# Antibody Fv design against a Terrisporobacter XRE family transcriptional regulator

Target (residues written without a prefix): MENLETVKLMSLLNNIDDESNLDDFISNTLDNSKNIRLCEYFEEVFREKNLSKSTVIKNADLDRTYGYEILRGDKKPSRDKILQLCIGGDFTLAETNKALKIGNCGELYPKIMRDSVIIFGINKNLNILRINELLSSYNVALLGYE

Starting Fv (H: for heavy and L: for light, each chain numbered sequentially): VH: QVQLVQSGAEVKKPGSSVKVSCKASGYTSSILVFHWVRQAPGQGLEWMGWIIVDYDVEQYNEKFKGRVTITADKSTSTAYMELSSLRSEDTAVYYCARVPQGILYWGQGTTVTVSS VL: DIQMTQSPSSLSASVGDRVTITCKASQNIEKYLAWYQQKPGKAPKSLISSASTLQSGVPSRFSGSGSGTDFTLTISSLQPEDFATYFCQQLYFLPTTFGQGTKVEIK

This is the structural model for those sequences.
């Protein structure tokens, strides 16, 4: 994602024939490149989906206190905790991978078996229980049990 | 108790096809996933693919893609593995497997012999 | 595909011996490694999951260790029922792959 925007920016700079197009691209790129904290990103997506923090934490199968600490920015969640919040918040795959990137975690990668199962679950809108049934059926680690 | 019962041994000619069945019983899980693995004589295990029966979605080891078809019938809790264009090197014991709730269960195996 | 290399390919040992079997992955597979025991004419039996987690009903003389690329199955005191072939399997990358096996024979 970020590499693609960098390539677009460099391409525009190499072709400085229309400053108005450059100004528009820079303005849109700066808006898209805002540094956002993970908790701010979660709150933004929850608001767009009309989901309360309490509902997401419950659906994520997280301890209530710990869930709120993550969403306030008081605790840095592990990759699995980010995934649980994304699943509990009905995130798309793109939204989930953005959350992982913001949280300095690796994106879901389809060549990794556990990740491919989680990708499938996200794309089918499965809840944590159903995703864990699948993960168990592939003999890999469950979400929320490590 | 979970059981996996496979169809009986088969002797096939080169160029033909074989379809092995695997019936699961003694379970109440809502998600049904079958794995298929084979073992040639004196050799190790080789993963062939799996199917998520509830969603009718399968994934194959690319080595077998194009010759293997994995299907299932949710109403009978039965999975099928069909291997086409058989060769002598396809002589093997074919196993189905499931991991309901973290416990691995294997079928008894189905011996397929490919000979002229 | 991830290559799983077992060592040794076979060994002979006496009842009571400590037996060590190694499994090396061609890439980092974290702890996503399983060990199986197989006796002639039988389906494999799960021994160890996640590199070190002993499966239910498996005797405590079996143990697993390792992470990353180097893994070990240990039988602390070999019993007559332990002569079998042992396989490792990586469950981290698709396609999942198995080691070639280690045959343990009792002298």
């Amino acid at each position: 994602m970020e590499n693609l925007e960098t390539v677009k920016l460099m391409s525009l700079l190499n072709n400085i024939d229309d400053e108005s197009n450059l100004d528009d691209f820079i303005s849109n790129t700066l808006d898209n490149s805002k540094n956002i904290r993970l908790c701010e990103y979660f709150e933004e997506v929850f608001r767009e989906k009309n989901l309360s923090k309490s509902t997401v934490i419950k659906n994520a199968d997280l301890d209530r206190t710990y869930g709120y600490e993550i969403l306030r920015g008081d605790k840095k969640p592990s990759r699995d905790k980010i995934l649980q919040l994304c699943i509990g918040g009905d995130f798309t795959l793109a939204e989930t991978n953005k959350a992982l990137k913001i949280g300095n975690c690796g994106e879901l990668y389809p060549k990794i078996m556990r990740d491919s199962v989680i990708i499938f679950g996200i794309n089918k809108n499965l809840n944590i229980l159903r995703i864990n049934e699948l993960l168990s059926s592939y003999n890999v680690a469950l979400l929320g049990y490590e | 108790q979970v059981q996996l019962v496979q169809s009986g041994a088969e002797v096939k000619k080169p160029g033909s096809s074989v379809k092995v069945s695997c019936k699961a019983s003694g379970y109440t899980s809502s998600i049904l996933v079958f794995h298929w693995v084979r073992q040639a004589p004196g050799q190790g295990l080789e993963w062939m693919g799996w199917i998520i029966v509830d969603y009718d979605v399968e994934q194959y080891n690319e080595k077998f893609k194009g010759r293997v078809t994995i299907t299932a019938d949710k109403s009978t809790s039965t999975a099928y593995m069909e291997l086409s264009s058989l060769r002598s090197e396809d002589t093997a014991v074919y196993y189905c497997a499931r991991v309901p709730q973290g416990i691995l269960y294997w079928g008894q195996g189905t011996t397929v012999t490919v000979s002229s | 595909d991830i290559q799983m290399t077992q060592s040794p390919s076979s060994l002979s040992a006496s009842v009571g011996d400590r037996v060590t079997i190694t499994c090396k992955a061609s890439q980092n597979i974290e702890k996503y490694l399983a060990w199986y025991q197989q006796k002639p004419g039988k389906a494999p039996k799960s021994l160890i999951s996640s590199a070190s987690t002993l499966q239910s009903g498996v005797p405590s003389r079996f143990s697993g260790s390792g992470s990353g690329t180097d893994f070990t199955l240990t039988i602390s005191s070999l019993q007559p029922e332990d002569f079998a072939t042992y396989f490792c399997q990586q469950l981290y990358f698709l396609p999942t792959t198995f080691g070639q096996g280690t045959k343990v024979e009792i002298k």

All structures here are modeled, so every effect on binding is a prediction and not a measurement.

## 1. L:Leu91→Ser

L:Leu91→Ser, in CDR-L3, is predicted to be beneficial. The leucine rests against target Met113, whereas serine only grazes Met113 and Val140. Contacts between H:Ile31 and Arg130 and between H:Trp50 and Met113 also disappear. These losses do not explain the gain, although leucine's shape may suit the site poorly. The mutant becomes the parent.

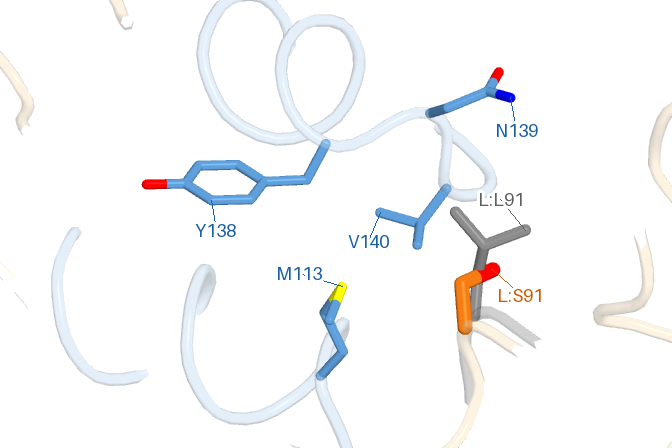
L:Leu91→Ser with Met113, Tyr138, Asn139 and Val140; close-ups show the old side chain in gray, the new one in orange and target residues in blue. Each close-up shows one of several predicted models, with close polar atoms joined by dashes; a bond that most other predictions lack is treated as absent in the text.

## 2. H:Val33→Ser

With H:Val33→Ser in CDR-H1, computed binding goes down sharply. Valine sits against Ser137 and Tyr138 at the end of a target helix, and serine hardly reaches either. H:Ile52 also loses its contact with Phe120. The branched, nonpolar valine probably fills a space that a small hydroxyl side chain leaves open, so the parent keeps it.

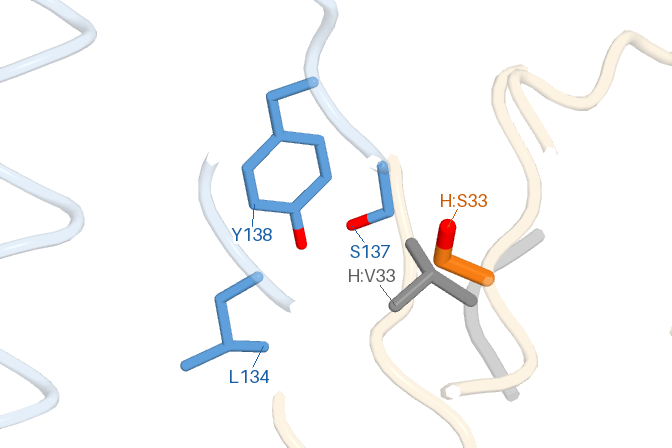
H:Val33→Ser beside target Leu134, Ser137 and Tyr138.

## 3. H:Val99→Tyr

H:Val99→Tyr, in CDR-H3, is predicted to be neutral. Both side chains lie against Ser137 and Asn139, and tyrosine's ring and hydroxyl find no new partner. The position seems to have room for extra bulk without rewarding it. Valine stays.

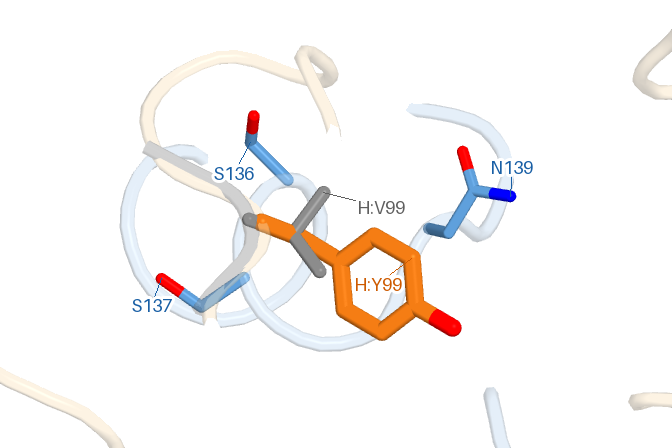
H:Val99→Tyr with target Ser136, Ser137 and Asn139.

## 4. L:Leu94→Phe

The CDR-L3 mutant L:Leu94→Phe is less likely to bind than the parent, by the model. The main-chain hydrogen bond to Lys111 survives, but phenylalanine does not reproduce leucine's contact with Met113.

Elsewhere, H:Ile31 regains Arg130 and L:Ser91 forms a hydrogen bond to the Asn139 backbone, while H:Val33 loses Tyr138 and H:Gly102 loses its backbone hydrogen bond to Ser136. Such scattered changes suggest that the rigid ring fits poorly and shifts the Fv on the target. Leucine is retained.

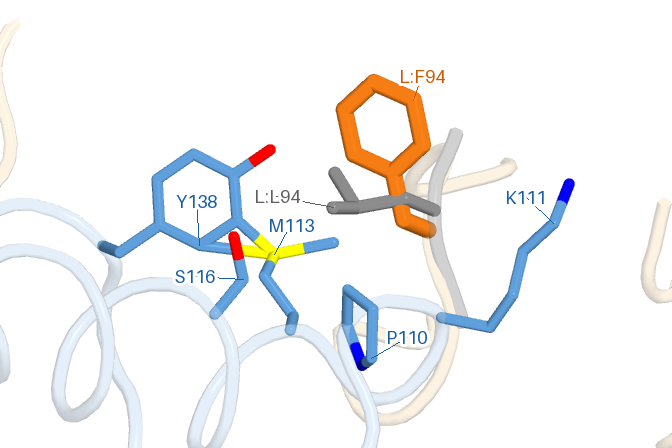
L:Leu94→Phe with target Pro110, Lys111, Met113, Ser116 and Tyr138.

## 5. L:Phe93→Trp

Computed binding goes up with L:Phe93→Trp, also in CDR-L3. Phenylalanine contacts only Ile112, while tryptophan keeps that contact and extends to Tyr109 in the same target loop. In CDR-L1, L:Tyr32 picks up Ala141. The broader indole ring plausibly covers more of the loop's nonpolar surface. This mutant, carrying L:Ser91 and L:Trp93, is the new parent.

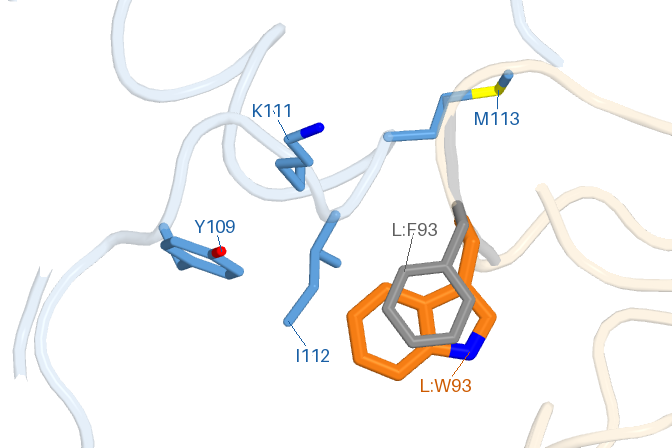
L:Phe93→Trp beside target Tyr109, Lys111, Ile112 and Met113.

## 6. L:Ser91→Asp

L:Ser91→Asp is predicted to be strongly deleterious. Serine and aspartate both make only glancing contact with Met113, Asn139 and Val140, so the contacts alone do not account for the drop. Charge is a likely cause: a carboxylate is costly to strip of water, and none of these neighbors offers a positive charge in return. The parent is unchanged.

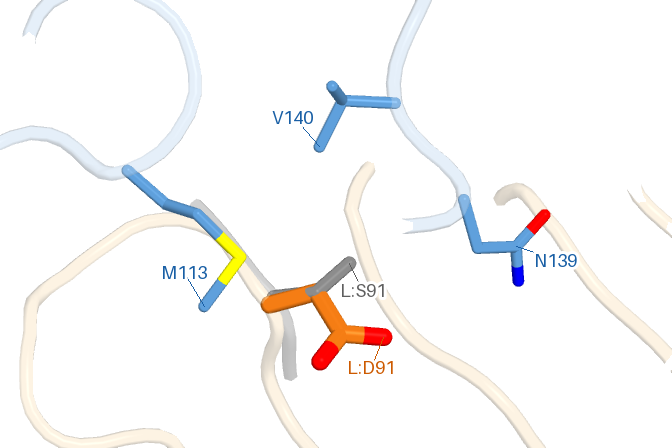
L:Ser91→Asp with target Met113, Asn139 and Val140.

## 7. L:Leu94→Gly

The L:Leu94→Gly mutant scores below the parent. Its main chain still hydrogen-bonds to Lys111, but no side chain remains to meet Met113, and glycine may also loosen CDR-L3. Phenylalanine and glycine differ greatly in size yet lose the same contact, which suggests that the fit against Met113 matters. Leucine stays.

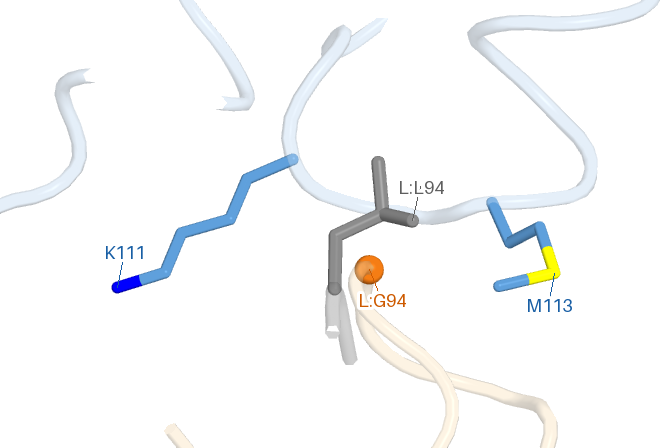
L:Leu94→Gly with target Lys111 and Met113, the old binder overlaid on the new pose.

## 8. H:Tyr55→Arg

H:Tyr55→Arg, in CDR-H2, makes the Fv far less likely to bind, by the model. In the parent, tyrosine lies against a hydrophobic patch formed by Phe120 and Leu126. The mutant cannot be placed reliably on the target, so its contacts cannot be interpreted. A flexible, charged side chain is probably a poor substitute for a ring on this patch, and nearby Arg130 could add repulsion. The mutation is dropped.

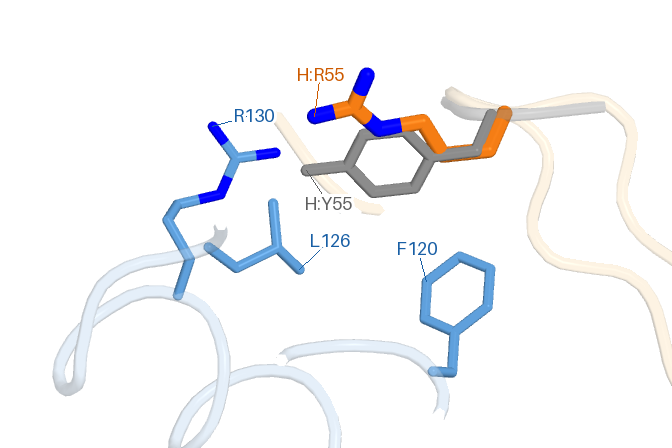
H:Tyr55→Arg with target Phe120, Leu126 and Arg130.

## 9. H:Gln101→Val

In CDR-H3, H:Gln101→Val lowers computed binding. Both residues merely brush Ser136, leaving the decline unexplained by contacts. Glutamine may be better suited to a polar edge of the interface, or the β-branched valine may disturb the loop's shape. The parent keeps glutamine.

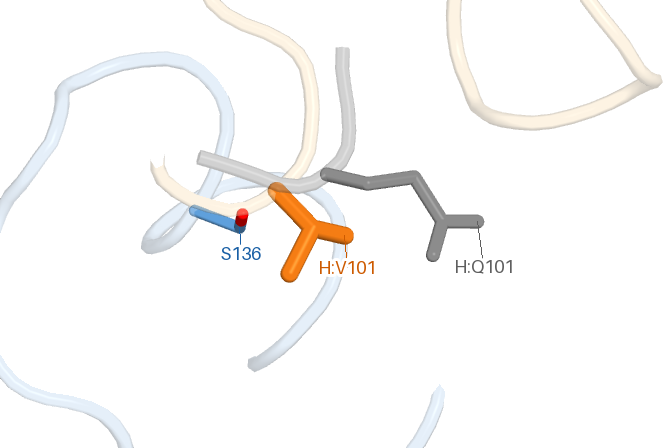
H:Gln101→Val near target Ser136.

## 10. L:Ser91→Trp

L:Ser91→Trp scores above the parent. Where serine only skims Met113, Asn139 and Val140, tryptophan settles against Tyr138 and Asn139, at the point where the target helix gives way to a loop.

The earlier gain with serine therefore does not mean that this site needs a small residue. Shape and reach seem more important: leucine contacts Met113, while the uncharged indole engages a different surface. The mutant becomes the parent, with tryptophan at both L:91 and L:93.

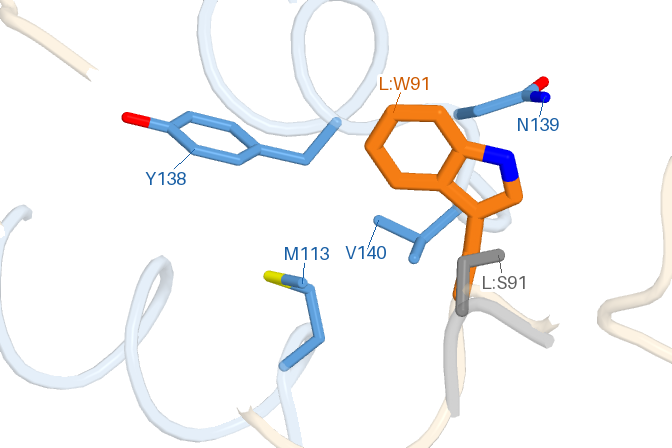
L:Ser91→Trp with target Met113, Tyr138, Asn139 and Val140.

## 11. L:Trp91→Phe

L:Trp91→Phe is predicted to be deleterious. Phenylalanine keeps Asn139 but trades Tyr138 for Val140. H:Gly102 recovers its backbone hydrogen bond to Ser136, which is not enough to compensate. An aromatic ring alone thus appears insufficient, and tryptophan's advantage may lie in reaching Tyr138. Tryptophan is retained.

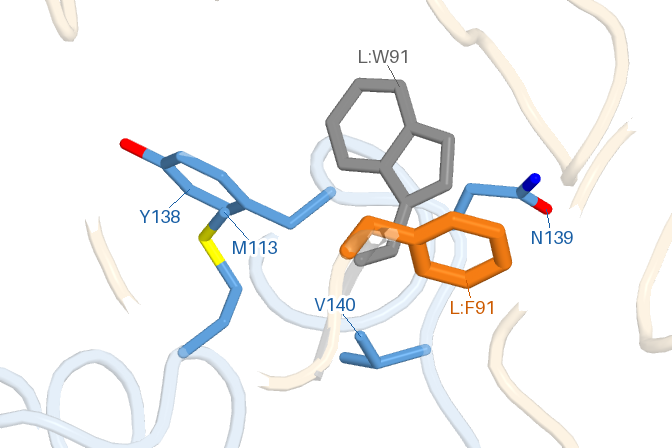
L:Trp91→Phe with target Met113, Tyr138, Asn139 and Val140, the old binder overlaid on the new pose.

## 12. H:Glu58→Pro

H:Glu58→Pro leaves computed binding essentially level. Neither residue makes a consistent contact with the target from this CDR-H2 position. The loop appears to tolerate both the loss of a charge and proline's backbone constraint, but nothing is gained and glutamate stays.

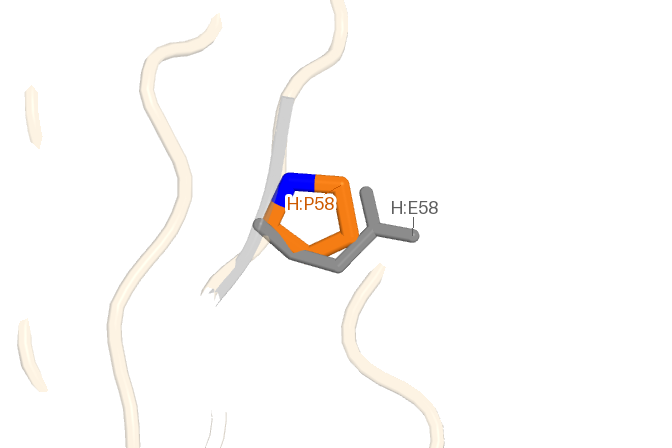
H:Glu58→Pro, with no target residue close enough to be drawn.

## 13. L:Leu94→Thr

The L:Leu94→Thr mutant scores about the same as the parent. Like leucine in this parent, threonine contacts Lys111 and Met113 and keeps the main-chain hydrogen bond to Lys111. L:Trp93 gains a contact with Lys111, while H:Ser30 loses a hydrogen bond to Glu133 and L:Thr96 loses touch with Met113.

Of the replacements tried here, only threonine preserves this position's contact with Met113, and only threonine holds level. A modest, branched side chain therefore seems sufficient, even with a hydroxyl. The parent keeps leucine.

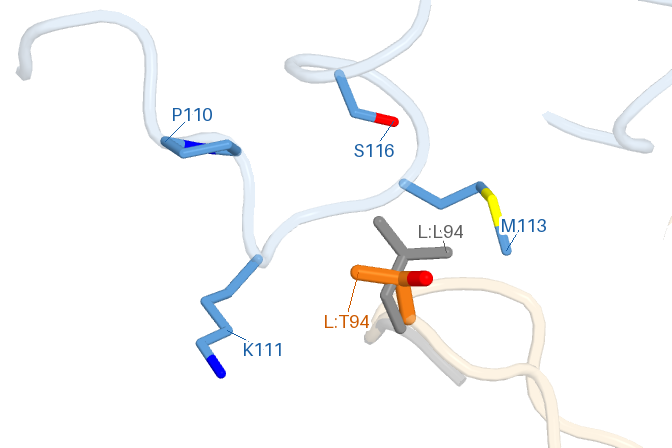
L:Leu94→Thr with target Pro110, Lys111, Met113 and Ser116.

## 14. H:Trp50→Met

Computed binding goes down with H:Trp50→Met in CDR-H2. Tryptophan spans Met113 and Tyr138 and also hydrogen-bonds to Tyr138. Methionine still touches Tyr138 but loses both the hydrogen bond and Met113, and H:Val33 loses its own contact with Tyr138. Hydrophobicity alone seems inadequate here, since methionine has neither the indole's flat face nor its NH donor. The parent stands.

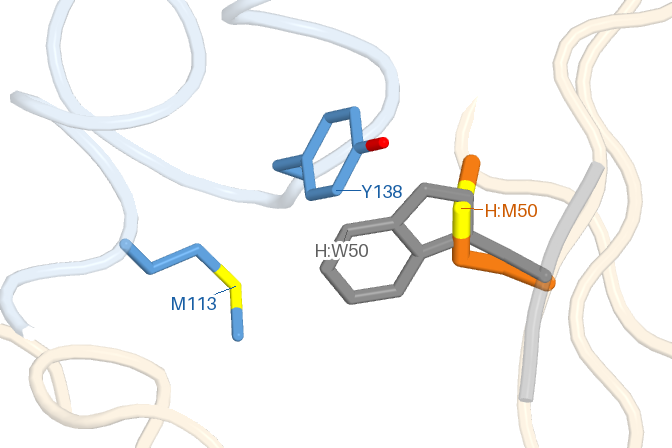
H:Trp50→Met with target Met113 and Tyr138.

## The final design

The best design overall is mutant 10. It differs from the start by L:Leu91→Trp, reached by way of serine, and L:Phe93→Trp. It scores far above the starting Fv, and its interface is modeled with confidence.

Final sequence: VH: QVQLVQSGAEVKKPGSSVKVSCKASGYTSSILVFHWVRQAPGQGLEWMGWIIVDYDVEQYNEKFKGRVTITADKSTSTAYMELSSLRSEDTAVYYCARVPQGILYWGQGTTVTVSS VL: DIQMTQSPSSLSASVGDRVTITCKASQNIEKYLAWYQQKPGKAPKSLISSASTLQSGVPSRFSGSGSGTDFTLTISSLQPEDFATYFCQQWYWLPTTFGQGTKVEIK

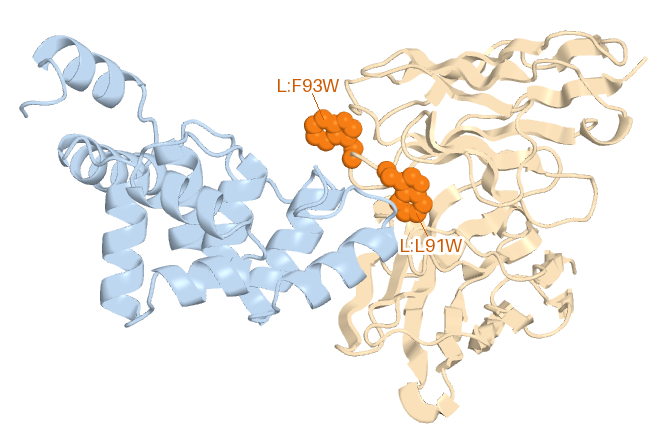
The whole final complex, with the target in pale blue, the binder in pale orange and the side chains that differ from the start as orange spheres.

## What the predictions favor against this target

The predictions favor close coverage of target Tyr138 and Met113. H:Trp50 contacts both, while H:Val33, H:His35 and L:Trp91 gather around Tyr138, and H:His35 also hydrogen-bonds to the Ser137 backbone. Tryptophan is the preferred residue among those tried at H:50 and L:91, and nonpolar valine is strongly preferred to serine at H:33.

Along the stretch from Lys111 to Met113, CDR-L3 supplies main-chain hydrogen bonds from L:Tyr92 and L:Leu94. The model favors leucine or threonine at L:94, both of which reach Met113. It also favors tryptophan over phenylalanine at L:93, against Ile112, although the Tyr109 contact seen in mutant 5 does not persist in the final model.

The hydrophobic surface of Phe120, Leu126 and Leu134 is covered by H:Ile52, H:Tyr55 and H:Val57. Only H:55 is tested, and the result supports keeping its aromatic ring. H:Ser30 and H:Ile31 meet Arg130 and Glu133, but their contacts vary between models and their importance is untested. H:99 accepts tyrosine and H:58 accepts proline, with no predicted gain.

The largest predicted penalties come from putting a charge beside uncharged target surface, with aspartate at L:91 or arginine at H:55, and from shrinking H:33 to serine. The model also argues against phenylalanine or glycine at L:94, valine at H:101, and giving up the indole for methionine at H:50 or phenylalanine at L:91.